# Changing a nanobody against acylphosphatase, variant by variant

The target was acylphosphatase from Rhodobacterales: MDTVAINARITGRVQGVAFRVWTRSEAKRRGLCGWVRNEPDGAVQAYIIGPALRVDEMVRALKKGPLAARVTNVLWENTEVDPEITDFRITL

The starting nanobody, numbered sequentially along its chain: QVQLQESGGGLVQAGGSLRLSCAASGSISSISVMGWYRQAPGKQRELVAHSFSSGNTFYADSVKGRFTISRDNAKNTVYLQMNSLKPEDTAVYYCNALIRTSSGKYYDYWGQGTQVTVSS

Structure prediction before any mutation:
């Protein structure tokens, strides 16, 4: 089964609501690698690598977010797998 | 070709212990995530544990404090030490790994599974 990578941009009330911590936990639960960060404009950006079916599950989870968040949109696109990223981290 | 081979399953009394091993072999450049899943009859396959190459781990709530995942990167092998086993732990246990081959790409691999049966 193929491994894929995506860039995802999550918009809404998504900062200051434990979104990045929640994202890291959900990614690790699914065995996914990558990173998540806050953007200056209020969005959350994520890079996610893993088996295609689990990445798809992760995108569906991002559309809901943690309880305190209000996600209005998740825009994502396929991108290249970075083979050096082998954990899931919160970055600055 | 890459293969994952599990070993260490069997029949054990409740409260007992087992240690599962999973060795990856073939054309392996690197291994990112290794882990264990399990499937009981009539249930969906569920996560047991993941081990990331960084040393980070993740455990399902149902096994925290009883199971320990570890890996030996030099041997391309992951282990699952299962202590304080309960009948609810009865399942086929599957090894899973995200493996970079000589092609330079990562692929998702599964073992054939090993039966763990915990009698009351």

None of these binders was made or tested, and every structure and binding effect is a prediction.

## Y106W and D108L

In the binder's CDR3, Y106 packed and hydrogen-bonded against target T3 and P83, while D108 contacted target M1 and P51 and formed a salt bridge with R54. After Y106W and D108L, the predicted interface was far less stable, with no reliable pose. Either the added bulk or the lost charge could have been responsible.

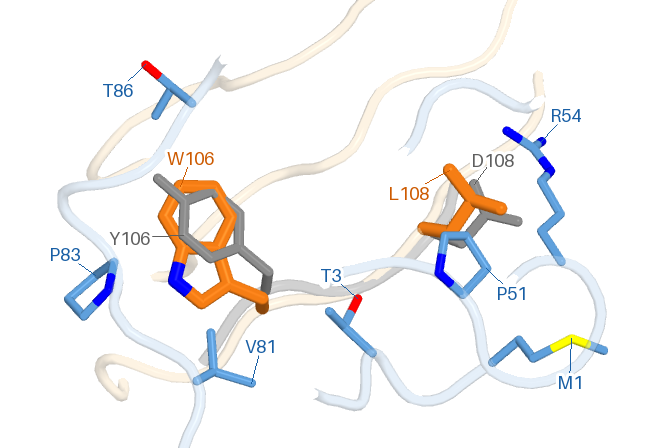
Y106W and D108L overlaid on the parent's pose near target T3, R54 and P83, with old side chains gray, new ones orange and target residues blue. Here and below, any dashes link polar atoms that lie close in one sampled model; a bond that most other predictions lack is treated as absent in the text.

## T57A and Y107T

T57 in CDR2 hydrogen-bonded to target K28 through its backbone, and Y107 in CDR3 only grazed target M1, D2 and T3. T57A with Y107T made for a much worse predicted binder that found no dependable placement. The contacts offered little explanation, since neither side chain had an obvious job.

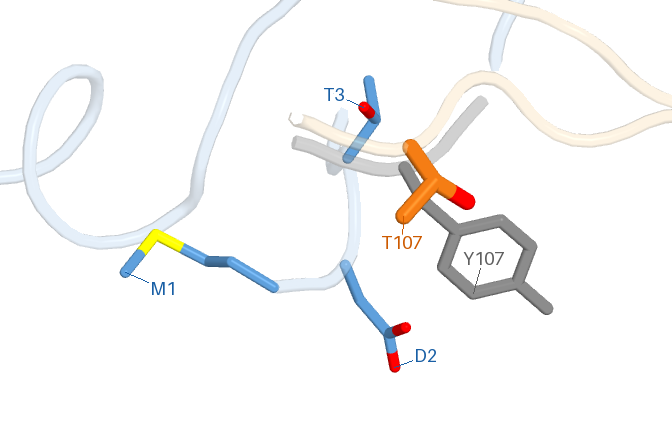
Y107T beside target M1, D2 and T3.

## F52L and Y107I

F52 in CDR2 lay against target K28, G31, C33 and D87, while Y107 sat at the fringe. Computed binding for F52L with Y107I was far weaker, and the pose became uncertain. Leucine may have been a poor substitute for a flat ring, though Y107I could also have contributed.

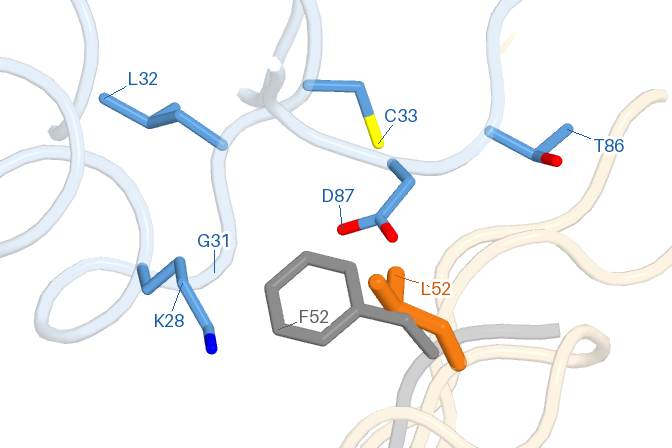
F52L overlaid on the parent's pose near target K28, G31, C33 and D87.

## F52I and Y107F

Next, the well-packed F52 became isoleucine and the peripheral Y107 became phenylalanine. Together, these changes appeared to strongly disfavor predicted binding, again leaving no trustworthy pose. Y107F removed only a hydroxyl, so suspicion fell on F52I.

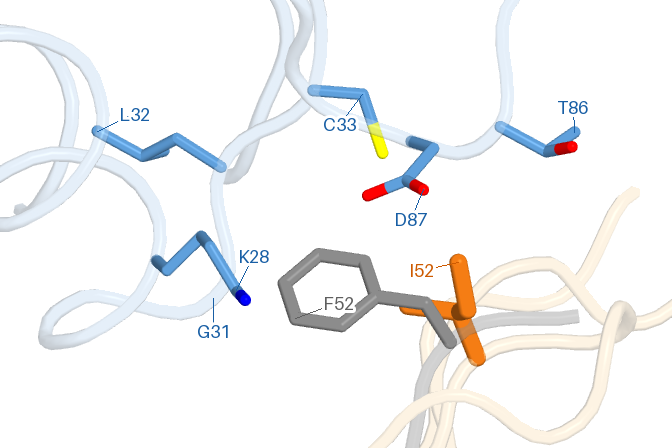
F52I overlaid on the parent's pose near target K28, G31, C33 and D87.

## F58N

F58 in CDR2 rested on K28 and R29 of a target helix. Under F58N, the modelled interface became much weaker and lost its defined pose. Lysine and arginine have long hydrocarbon stems, which a ring probably covered better than a small amide could.

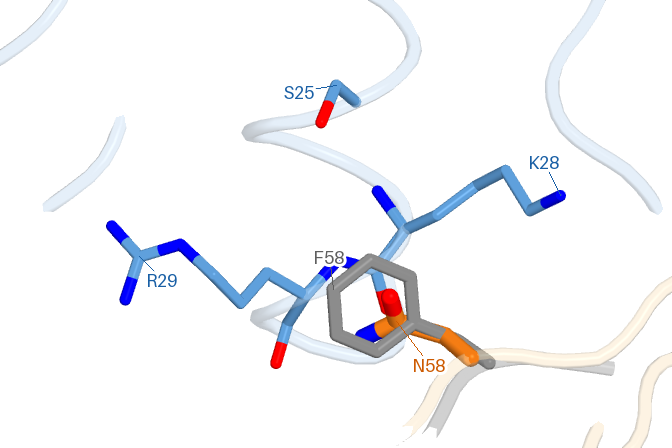
F58N beside target S25, K28 and R29.

## N56D

N56 in CDR2 packed on target D87 and hydrogen-bonded to it. Predicted binding by the N56D variant far surpassed that of the starting design, and it became the parent sequence. D56 formed salt bridges with target R24 and K28 and also packed on K28. Pairing with two positive charges apparently outweighed sitting close to the negative D87.

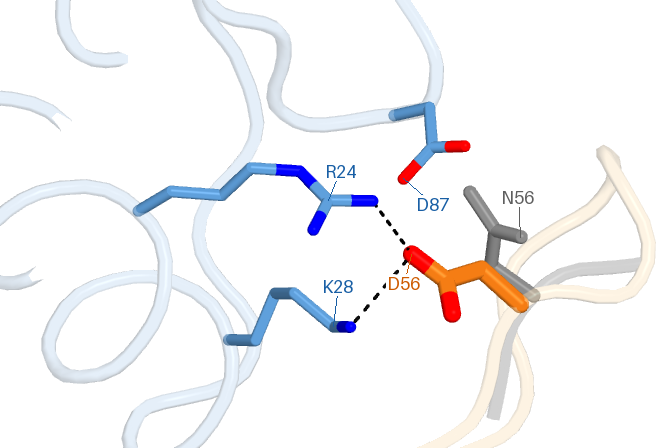
N56D among target R24, K28 and D87.

## S32A and K105R

S32 in CDR1 touched target T86, and K105 in CDR3 had no lasting target contact. After S32A and K105R, the predicted interface was more stable, and both changes were carried forward. A32 still touched T86 and R105 found no steady partner, so the contacts did not explain the gain.

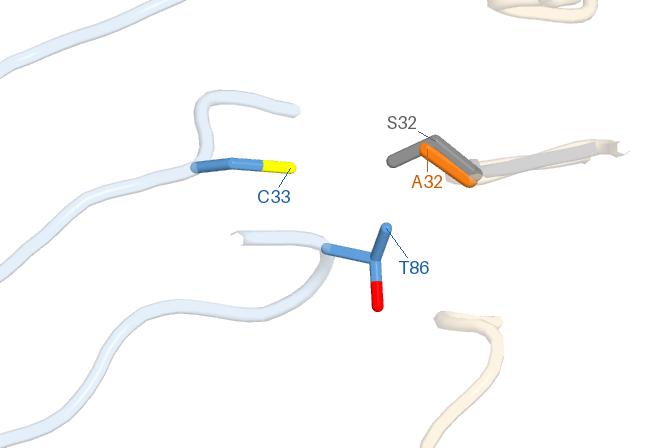
S32A beside target C33 and T86.

## R100M and Y107F

In CDR3, R100 packed on target P83, and Y107 brushed the target's N-terminus. R100M with Y107F made for an essentially unchanged predicted binder, so the parent sequence stayed. M100 kept the P83 contact, suggesting that a long nonpolar chain sufficed there. F107 remained marginal, and its acceptance here pointed further toward F52I as the earlier problem.

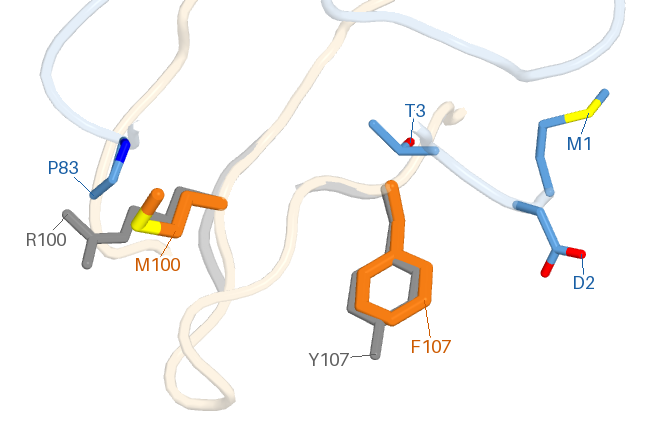
R100M and Y107F near target M1, D2, T3 and P83.

## H50L and F58V

H50 in CDR2 hydrogen-bonded to the backbone of target R29 and G31 and packed on R30 and G31, while F58 covered K28 and R29. Computed binding for H50L with F58V was far weaker. V58 still reached both of its partners, but L50 only skimmed the target. Leucine's side chain cannot hydrogen-bond, which plausibly cost an anchor, although the smaller valine may have shared the blame.

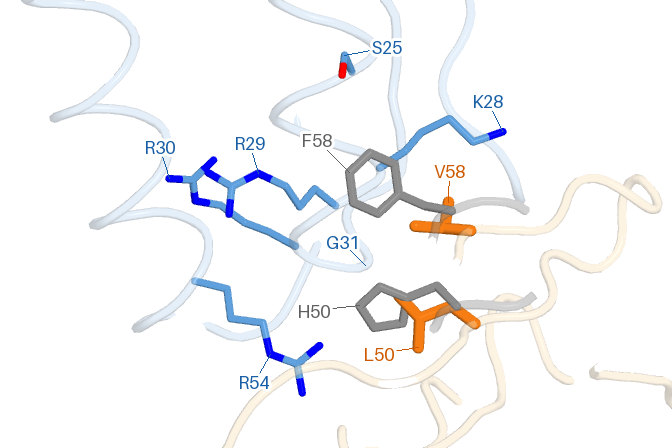
H50L and F58V along target K28, R29, R30 and G31.

## F52L and S53I

Beside F52 and its patch around target G31 and C33, the binder's S53 hydrogen-bonded to target T86. Taken together, F52L and S53I appeared to strongly disfavor predicted binding, and no convincing pose emerged. The pair removed both a ring and a hydroxyl, and either loss might have mattered.

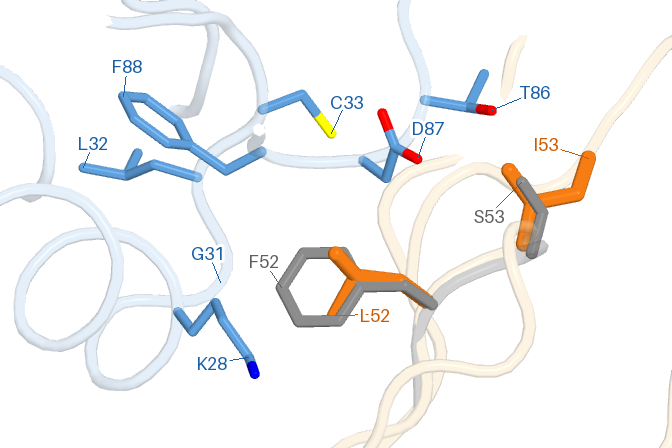
F52L and S53I overlaid on the parent's pose near target G31, C33, T86 and D87.

## S53E and N96W

S53 hydrogen-bonded to target T86, and N96 in CDR3 did the same with target R54. Under S53E and N96W, the modelled interface became stronger, and this variant became the parent sequence.

E53 kept the bond to T86 and added packing, W96 lay against target G31 and R54, and the binder's D108 gained a hydrogen bond to the backbone of target M1. Both larger side chains probably filled more of the interface, but neither was tested alone.

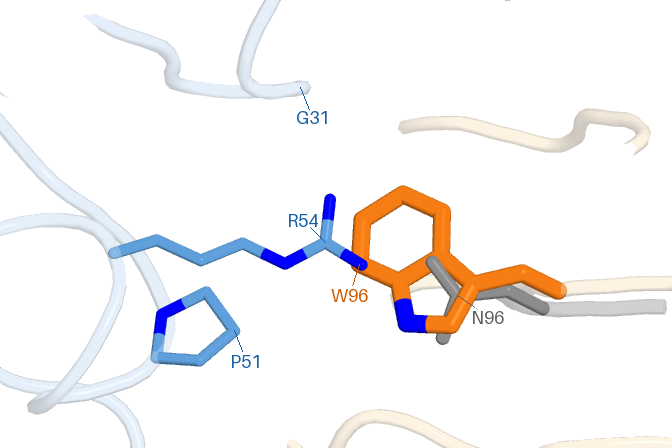
N96W near target G31, P51 and R54.

## H50L and F58Y

H50 now hydrogen-bonded to the backbone of target K28 and R29, the same residues that F58 packed on. Predicted binding by the H50L and F58Y variant trailed that of the parent sequence.

Y58 preserved the packing, while L50 again made only glancing contact. Elsewhere, binder R105 gained a salt bridge with target D2, but binder R100 lost one with target E84, and binder D56 stopped packing on K28. With a ring retained at 58, the missing histidine looked the likelier cause.

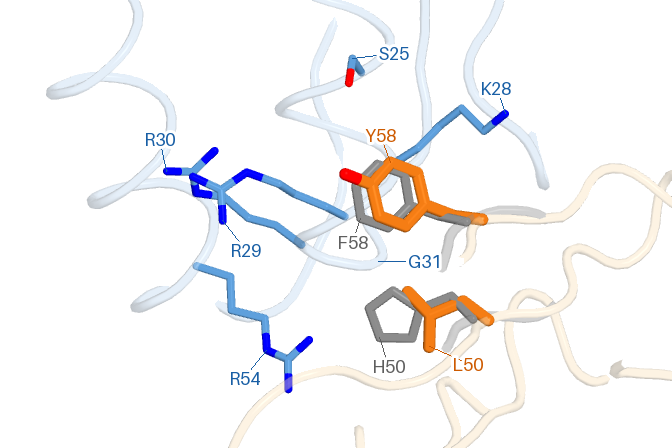
H50L and F58Y along target K28, R29, R30 and G31.

## F58E

This change put an acid in place of the ring that covered target K28 and R29. After F58E, the predicted interface was less stable. The nanobody adopted a different pose, in which E58 formed a salt bridge with target R24 and packed on R89. Even beside basic residues, a negative charge apparently could not replace the ring's packing.

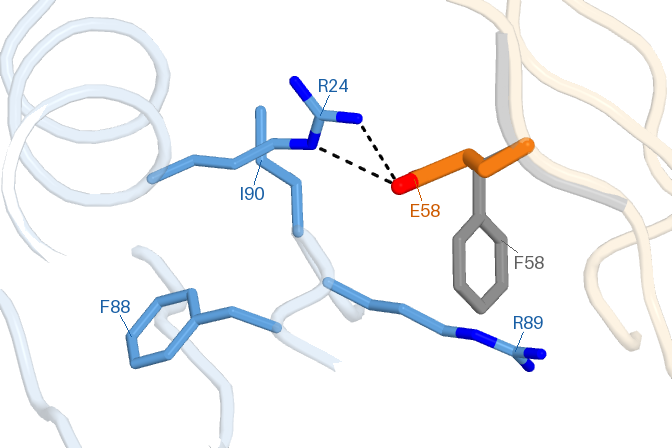
F58E near target R24 and R89, with the old binder overlaid on the new pose.

## F52W and W96T

F52 and W96 both touched target G31, with F52 also reaching C33 and W96 reaching R54. F52W with W96T made for a much worse predicted binder whose placement was unresolved. Tryptophan may have crowded position 52, or threonine may have left a gap at 96.

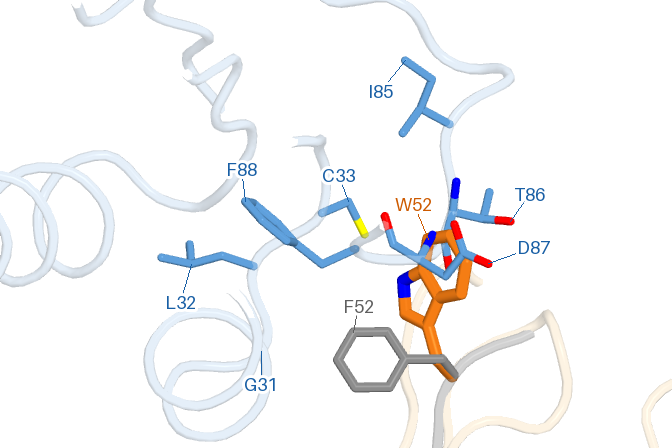
F52W overlaid on the parent's pose near target G31, C33, T86 and D87.

## D56Q

D56 held the salt bridges to target R24 and K28. Computed binding for D56Q was far weaker. Q56 had no persistent target contact, and the binder's R100, Y106 and D108 lost polar contacts with target E84, P83 and M1, respectively. The charge at 56 seemed to help hold the whole nanobody in place.

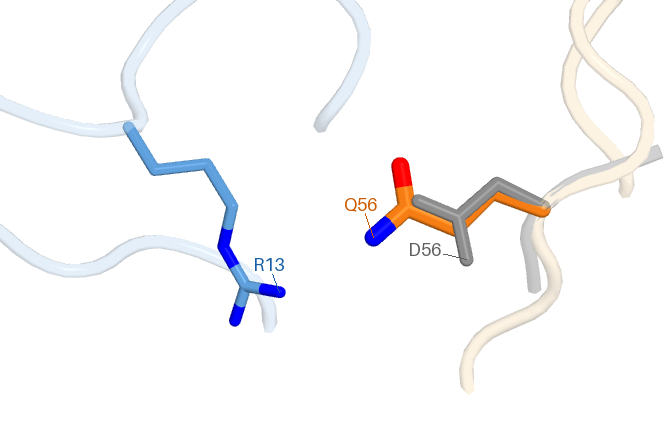
D56Q near target R13, with the old binder overlaid on the new pose.

## V33P and Y106G

V33 in CDR1 touched target G31, and Y106 packed and hydrogen-bonded against target T3 and P83. As a pair, V33P and Y106G appeared roughly neutral for predicted binding and were not kept.

P33 reached target C33 as well as G31, while G106 and the neighboring Y107 bonded to T3 through their backbones. These contacts may have offset the loss of the tyrosine ring and of the salt bridge from binder R100 to target E84.

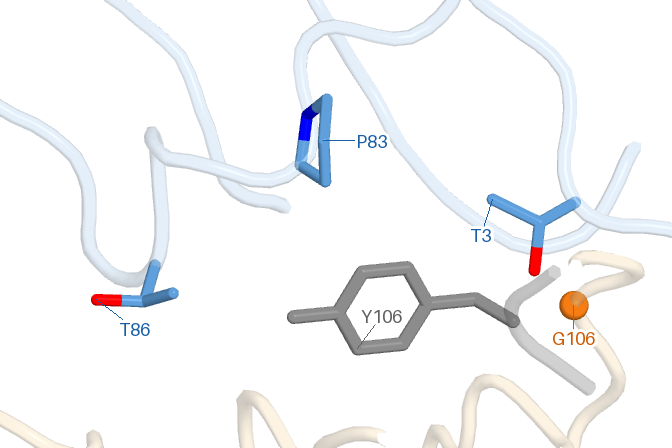
Y106G near target T3, P83 and T86.

## F52N

Here the ring lying across target K28, G31, C33 and D87 was replaced with no accompanying change. Under F52N, the modelled interface became much weaker, with no credible pose. This isolated position 52 and, along with the earlier variants, suggested a site suited to phenylalanine's size and flat shape.

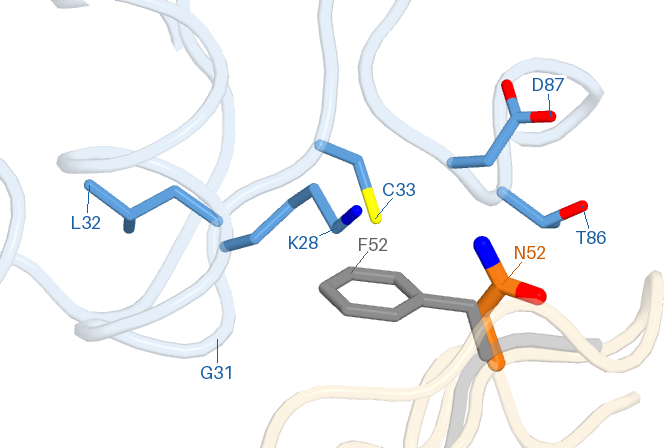
F52N overlaid on the parent's pose near target K28, G31, C33 and D87.

## D56V

D56V placed a branched, nonpolar side chain where aspartate had paired with target R24 and K28. Predicted binding by this variant fell far behind that of the parent sequence, and no settled pose was found. Valine, like asparagine and glutamine, lacked the negative charge that this spot seemed to reward.

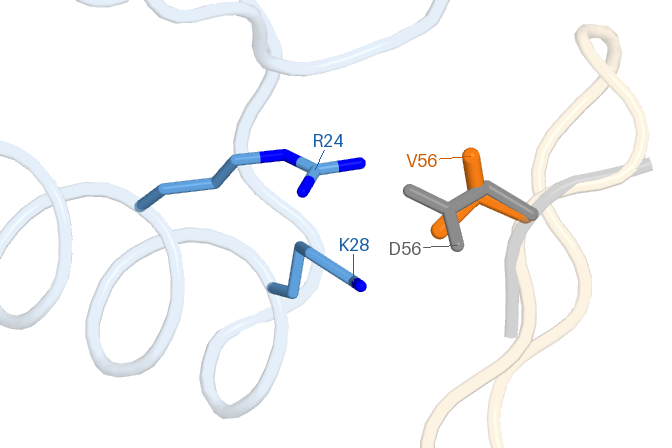
D56V overlaid on the parent's pose near target R24 and K28.

## The resulting design

The best design carried S32A, S53E, N56D, N96W and K105R. It had a confidently modelled interface and was predicted to bind far better than the start.

Its sequence was: QVQLQESGGGLVQAGGSLRLSCAASGSISSIAVMGWYRQAPGKQRELVAHSFESGDTFYADSVKGRFTISRDNAKNTVYLQMNSLKPEDTAVYYCWALIRTSSGRYYDYWGQGTQVTVSS

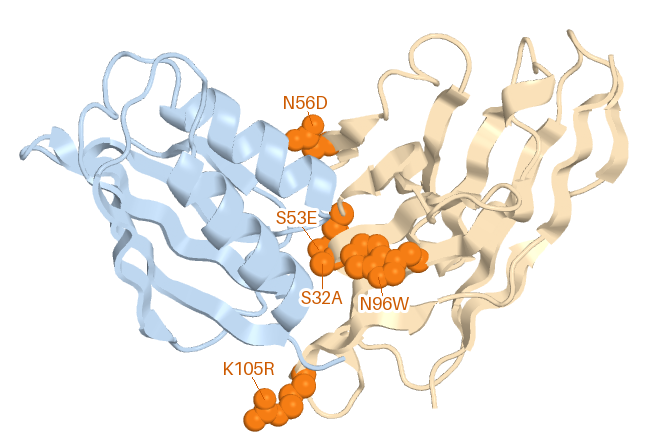
The final complex, with the target pale blue, the binder pale orange and the side chains that differ from the start as orange spheres.

## What this target wants from a binder

The predictions favored a binder anchored by CDR2 on the target's basic helix and the residues just after it. The clearest preferences were aspartate at 56 to pair with target R24 and K28, phenylalanine at 52 over target G31 and C33, and an aromatic ring at 58 across target K28 and R29. Histidine at 50, bonding to the target backbone, was also favored, though it was never changed alone.

Glutamate at 53 against target T86 and tryptophan at 96 against target G31 and R54 were favored as a pair. Binder positions 100, 106 and 107 accepted some substitutions in combination, but not every variant there was tolerated.

The predictions argued against neutralizing D56, replacing F52, putting a nonaromatic residue at 58 or trading H50 for leucine. Near this target's lysines and arginines, they favored one well-placed acid flanked by rings that packed on the surface.